The target is microsomal glutathione S-transferase 3 from Agaricomycetes.

Target sequence: MAVTITLQPEHGYVAAALLSTFYLNLYQYLAVGRTRKAAGIAYPQMYADKAEMAASDAAKTFNYAQRAHGNTLETLPLVLISTVVSAVEFPRFAAAALGVWSFSRFLFTISYISGGPTKRNNLRGATGSALAFISLALAGTYTAAKISFGW

Starting binder: SEEKAKKKKKKAIKKLKKLKKKFKKKNKSGSPIDIIVNILYDMAIESVDGAPIEDINDTLDELLKIIEKLIKRGASPLAILILLMVIIRIMN

In silico complex, binder last:
């Protein structure tokens, strides 16, 4: 006897938003690889050092790509967890907020790579993703508390 | 320039300290959220102080203006909490 699991349409929105973080991360992964090759920075070196950055614009660009990727990874597990939990009570909000996070992180990444550290802290990319992250954390915490305590 | 950004950082820290003082005057309840917001002011000051000069820009100034407006309007401490967390996040 087969077991059927039926998802509502708003869970499809959550699934699409989750997948967008996969493509965001893939883009960042490929950007780090391209800029590393251009800079001539071999594994296992994570970042060009100060002397290498001073001597090479390619080394600077590599560091910006690497930091954009790492900075995004700092909160990626947190937004994935809070999205899944929030989606129990607030599936449309969770999908919208994660989508905003993902798109804002893409904008953050391109601004950082193209314009360096002076361009990364902007309203659309950096601030937008920070708001989305915090909102998901709050909604996830509320949802978990509600389920746990029977509200 | 680097010297202009250094001056901007010092001004932002001074502004955060002033905003913390204004918040304490308006929110004397001792509630858990008031306590958390006061801690977040200190964390935001530390984050701005430790941030590279390149990260200090007009976005921070705009966020500080919004916080000041919220305090003046008597907005919920939750709104101020969120904006302080945004500042901490973007300075890292």
């Amino acid at each position: 006897m087969a077991v059927t699991i039926t998802l509502q349409p708003e869970h499809g929105y959550v699934a699409a938003a989750l997948l967008s973080t996969f493509y965001l991360n893939l883009y960042q992964y490929l950007a780090v690889g391209r800029t590393r090759k251009a800079a001539g920075i071999a594994y296992p070196q994570m970042y060009a050092d100060k002397a290498e950055m001073a001597a090479s614009d390619a080394a600077k660009t590599f560091n910006y790509a690497q930091r954009a990727h790492g900075n995004t990874l700092e909160t990626l597990p947190l937004v994935l967890i809070s999205t899944v939990v929030s989606a129990v009570e607030f599936p449309r909000f969770a999908a919208a907020a994660l989508g905003v996070w993902s798109f804002s992180r893409f904008l953050f990444t391109i601004s950082y790579i193209s314009g360096g550290p002076t361009k990364r802290n902007n309203l659309r990319g950096a601030t937008g993703s920070a708001l989305a992250f915090i909102s998901l954390a709050l909604a996830g915490t509320y949802t978990a508390a509600k389920i746990s305590f029977g509200w | 320039s680097e010297e202009k950004a250094k001056k901007k950082k010092k001004k932002a820290i001074k502004k955060l300290k002033k905003l913390k003082k204004k918040f304490k005057k308006k929110n004397k309840s001792g509630s858990p959220i008031d306590i958390i917001v006061n801690i977040l002011y200190d964390m935001a000051i530390e984050s701005v102080d430790g941030a590279p000069i390149e990260d200090i820009n007009d976005t921070l100034d705009e966020l500080l203006k919004i916080i000041e407006k919220l305090i003046k309007r008597g907005a919920s401490p939750l709104a101020i909490l969120i904006l302080l967390m945004v500042i901490i996040r973007i300075m890292n």

All structures and binding effects described here were computed, not measured.

## Trial 1: I82W

The I82W variant probably bound less strongly than the starting design. I82, in the binder's fourth helix, had rested against the target's I134 and L138. With tryptophan there, the complex could not be modelled reliably. A rigid double ring may have been too bulky for this hydrophobic patch.

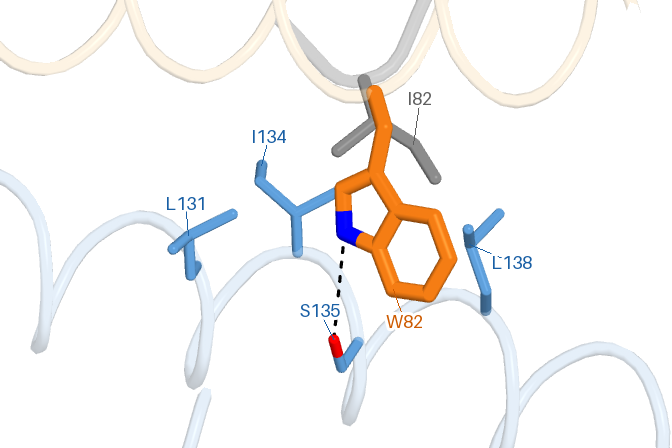
I82W beside target residues L131, I134, S135 and L138, with the old side chain in gray, the new one in orange and the target's residues in blue. Dashes in these pictures mark polar contacts in a single prediction; only those that persist from model to model count as bonds in the text.

## Trial 2: N57E

Following N57E, predicted binding was reduced. The binder's loop residue N57 had hydrogen-bonded to the backbone of the target's N121, and the variant's placement was uncertain. Asparagine's amide can donate a hydrogen bond to a backbone carbonyl, whereas glutamate's carboxylate cannot, which may explain the loss.

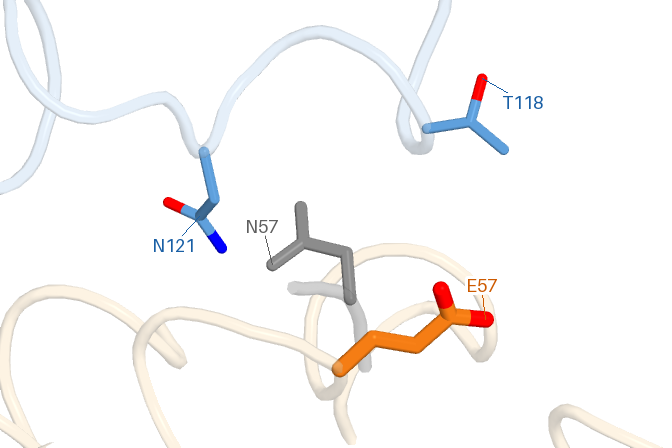
N57E with the target's T118 and N121.

## Trial 3: I82V, R89N, M91E

With I82V, R89N and M91E made together, the binder was expected to bind far worse. All lay in its fourth helix. R89 had hydrogen-bonded to the target's N71, formed a salt bridge with E74 and lain against T75 and A130, while M91 had only grazed R120 and N121. No dependable complex emerged. Shorter side chains at binder positions 82 and 89 may have fallen short of their partners, but no single swap could be blamed.

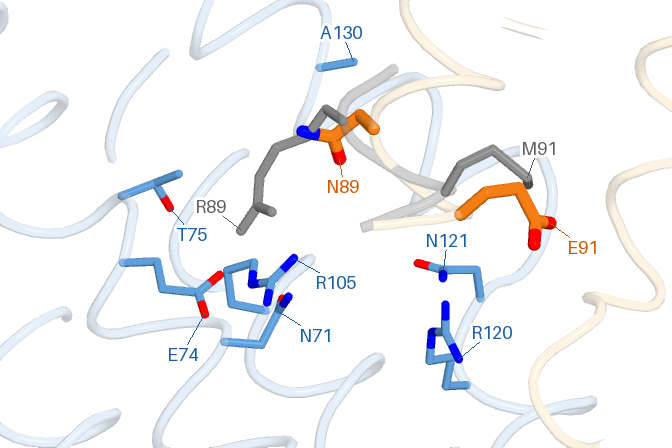
R89N and M91E amid the target's N71, E74, R105, R120 and N121.

## Trial 4: L63F, M85W, I90E

The combination of L63F, M85W and I90E seemed to hurt predicted binding badly. Binder L63, in the third helix, had brushed the target's T127. In the fourth helix, M85 had met target I134, and I90 had covered A126 while its backbone bonded to N121. The variant had no trustworthy binding position. Crowding by the aromatic rings and a charge against nonpolar A126 were both plausible causes.

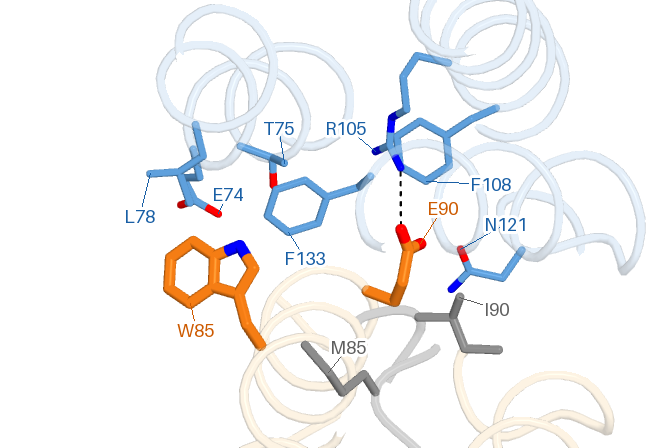
I90E and M85W with target residues including E74, R105, N121 and F133.

## Trial 5: R89Q

R89Q appeared detrimental to modelled binding. Arginine had reached the target's N71 and E74, though it also sat close to the like charge of target R105. Glutamine would remove that repulsion, but it is shorter and cannot form a salt bridge. The binder's position became doubtful, suggesting that the link to N71 and E74 was worth more than the repulsion cost.

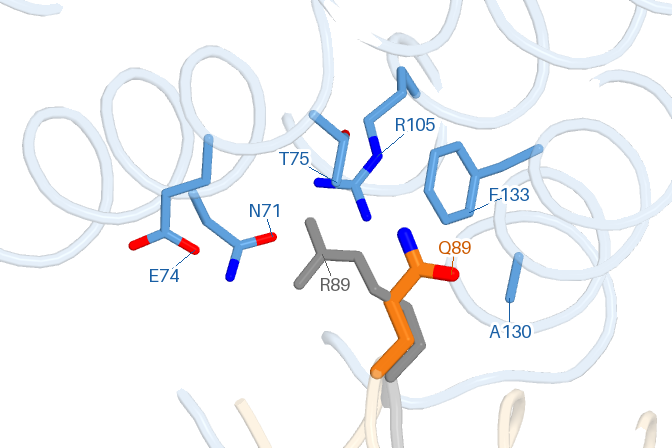
R89Q among the target's N71, E74, T75, R105 and A130.

## Trial 6: I90R

The I90R variant's engagement with the target likely faded sharply. Isoleucine had supplied a compact hydrophobic contact with the target's A126, and the arginine variant could not be placed with any certainty. The backbone bond to target N121 needs no particular side chain, so the likelier problem was a long, charged group in a spot suited to hydrocarbon.

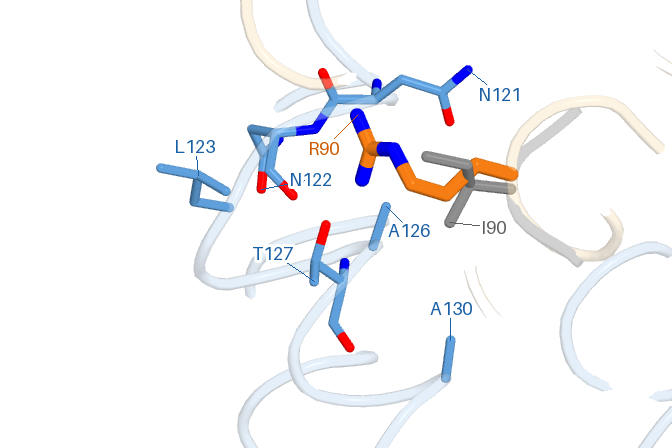
I90R laid onto the earlier design's pose, near the target's N121, L123, A126 and T127.

## Trial 7: L63G

The L63G variant probably bound much less strongly, and no reliable complex was obtained. L63 had made only glancing contact with the target's T127, too little to explain so large a drop. Glycine removes the side chain and destabilizes helices, so the damage may have been to the binder's own fold.

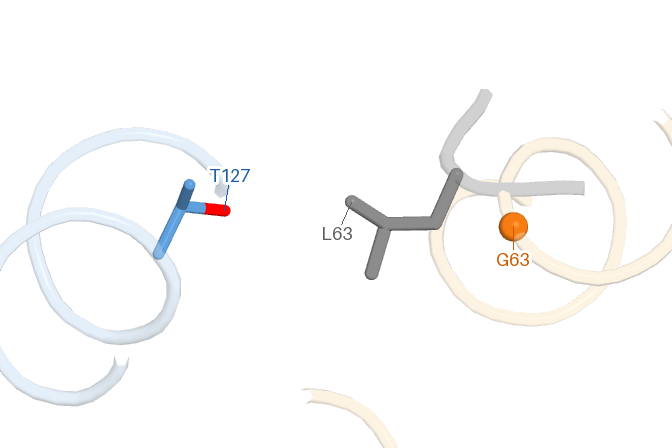
L63G opposite the target's T127.

## Trial 8: E54W, T59I, M85W

Following E54W, T59I and M85W, computed binding was reduced. The binder's loop residue E54 had leaned on the target's P117 and T118, and T59, in the third helix, had hydrogen-bonded to the backbone of target N121. Isoleucine lacks threonine's hydroxyl, while tryptophan in place of M85 would bring considerable bulk to target I134. The variant's placement was unresolved, as was each swap's share of the loss.

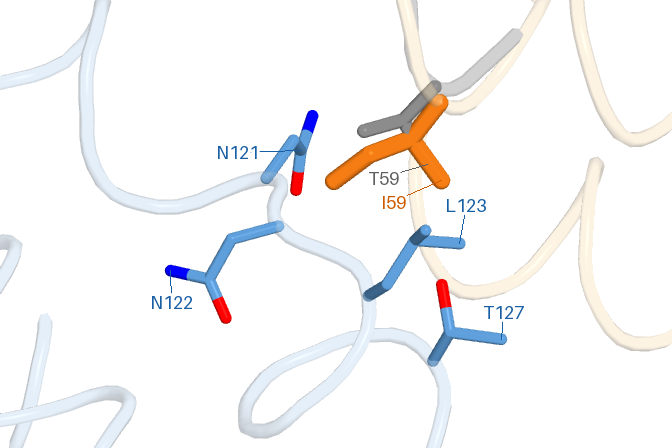
T59I laid onto the earlier design's pose, beside the target's N121, N122, L123 and T127.

## Trial 9: L63W

With L63W, the binder was predicted to bind worse. Enlarging a residue at the fringe of the target's T127 gave no credible new interface. Tryptophan cost less than glycine had, but both were unfavorable, suggesting that leucine's size and shape helped hold the binder's helices in place.

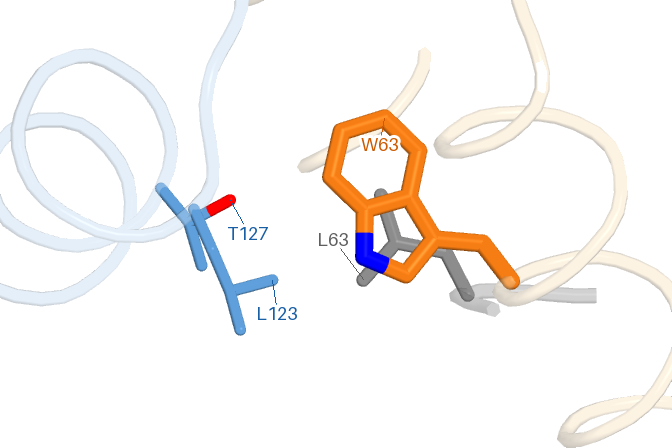
L63W near the target's L123 and T127.

## Trial 10: D55L, V86N, I90K

Together, D55L, V86N and I90K seemed to hurt predicted binding severely. The binder's loop residue D55 had formed a salt bridge with the target's R120 and a backbone hydrogen bond to N121. V86, in the fourth helix, had nestled among target A130, L131 and I134. The modelled complex was unreliable. A polar amide in that hydrophobic patch and another charge at binder position 90 were reasonable suspects, and the effect of D55L could not be separated from theirs.

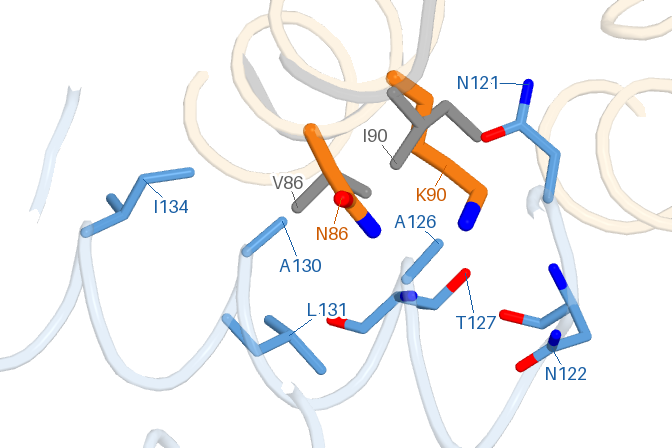
V86N and I90K laid onto the earlier design's pose, facing the target's N121, A126, A130, L131 and I134.

## Trial 11: D55M

D55M appeared highly beneficial to predicted binding, and the variant replaced the starting design as the running best. Methionine gave up the salt bridge and lay against the target's R120 instead, keeping the backbone bond to N121. Elsewhere, the backbone of binder I90 gained a hydrogen bond to target R120, and binder N92 gained one to target E74.

An exposed salt bridge often contributes little because water competes for both charges. A flexible nonpolar chain along arginine's hydrocarbon stem may have been worth more, and may have let the binder's C-terminal end settle closer.

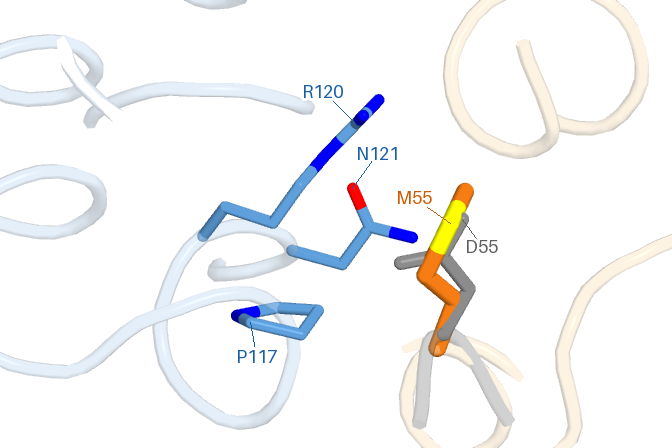
D55M with the target's P117, R120 and N121.

## Trial 12: L78V, V86I, N92L

With L78V, V86I and N92L added, engagement with the target likely remained about steady, and the swaps were not kept. Binder position 78, in the fourth helix, had no consistent target contact either way. I86 met the same target residues as valine had: A130, L131 and I134. At the binder's C-terminus, L92 lost the hydrogen bond to target E74, but its backbone held R67 and added N71. The swaps may have been individually neutral or may have offset one another.

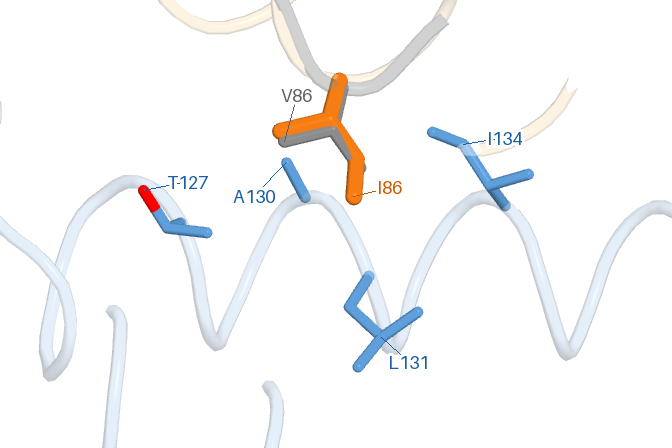
V86I against the target's T127, A130, L131 and I134.

## Trial 13: N57D

The N57D variant probably bound far less strongly than the running best, and its position on the target was unclear. Aspartate is nearly the same shape as asparagine but trades the donor amide for a negative charge. Together with N57E, this suggested that the backbone of the target's N121 needed a hydrogen-bond donor here, and that glutamate's length had not been the only problem.

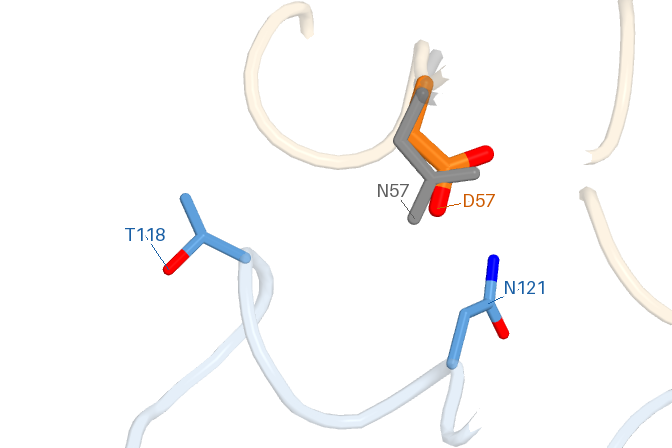
N57D next to the target's T118 and N121.

## Trial 14: I82F

Following I82F, predicted binding was greatly reduced. Phenylalanine kept isoleucine's contacts with the target's I134 and L138 and also reached L131 and S135, so the contacts alone did not explain the result. As with tryptophan, a rigid ring may have disturbed how the helices sat together. Touching more of the target did not mean a better fit.

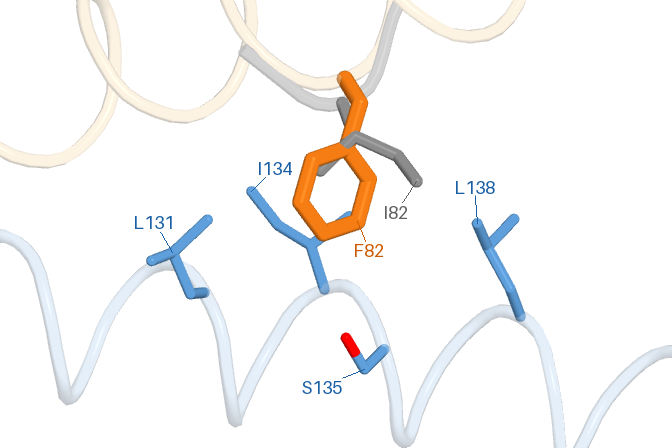
I82F among the target's L131, I134, S135 and L138.

## Trial 15: I82M, I90L, N92R

With I82M, I90L and N92R, the binder was expected to bind better, and all three swaps joined D55M in the running best. M82 kept the contacts with the target's I134 and L138. L90 retained A126 and the backbone bonds to R120 and N121, and now also rested against N121. R92 lay along target E74 and turned the earlier hydrogen bond into a salt bridge. Its backbone still held target R67, at the price of bringing like charges close. The new ion pair and a closer nonpolar fit could each have helped, but neither was tested alone.

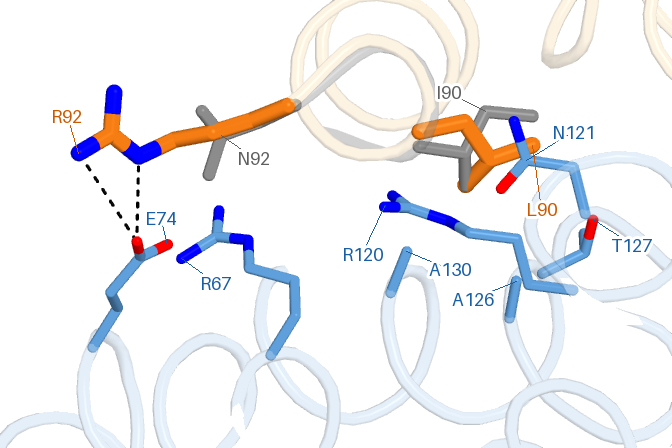
I90L and N92R with the target's R67, E74, R120, N121 and A126.

## Trial 16: E54Q, R89E, M91Q

E54Q, R89E and M91Q together seemed to help predicted binding, and were carried forward. Q54 kept the target's P117 but lost T118, and Q91, like the methionine before it, only skimmed the target. E89 stayed against target A130, gave up N71, E74 and T75, and formed a salt bridge with R105, which had previously faced a like charge. Meanwhile, binder R92 gained hydrogen bonds to target N71, and binder M55 reached P117.

The contrast with R89Q was instructive. With R92 now paired with target E74, position 89 was plausibly free to take the opposite charge and pair with R105. That remained an inference, since R89E was never tried alone.

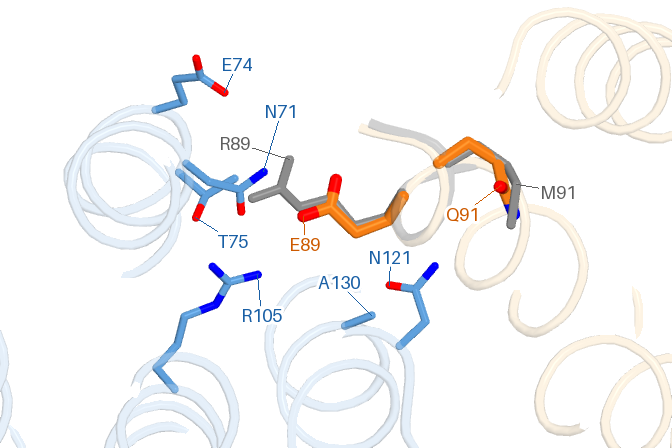
R89E and M91Q with the target's N71, E74, R105, N121 and A130.

## What this target wants

The best design overall came from trial 16 and carried E54Q, D55M, I82M, R89E, I90L, M91Q and R92 in place of N92. It was predicted to bind far better than the start, with a confidently modelled interface.

Final binder: SEEKAKKKKKKAIKKLKKLKKKFKKKNKSGSPIDIIVNILYDMAIESVDGAPIQMINDTLDELLKIIEKLIKRGASPLAILMLLMVIIELQR

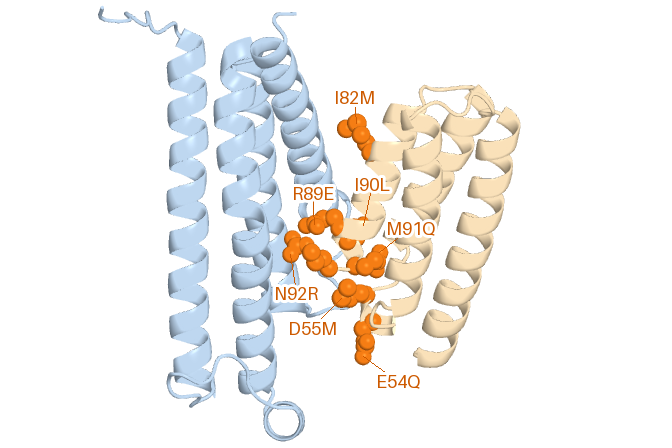
The whole final complex, with the target in pale blue, the binder in pale orange and the side chains that differ from the start as orange spheres.

Along the target's helical face from A126 to L138, the predictions favored nonpolar, nonaromatic side chains: methionine at binder positions 82 and 85, valine or perhaps isoleucine at 86, and leucine or isoleucine at 90. Aromatic rings at 82 and arginine at 90 were unfavorable on their own. Tryptophan at 85, asparagine at 86 and other charges at 90 appeared only in combinations that lost ground.

At the target's loop from P117 to N122, the predictions favored methionine at binder position 55, against P117 and R120, the only swap shown to help by itself. Target N121 anchored hydrogen bonds from the backbones of binder residues 55 and 90 and from N57 and T59. Both of those polar residues were worth keeping, and acids at 57 were best avoided. Leucine was also preferred at binder position 63, despite its slight contact.

At the target's charged patch, the predictions favored a complementary pair: binder R92 for N71 and E74, with its backbone on R67, and binder E89 for R105. Removing the arginine at 89 was favorable only in a design that already had one at 92 to serve the target's E74.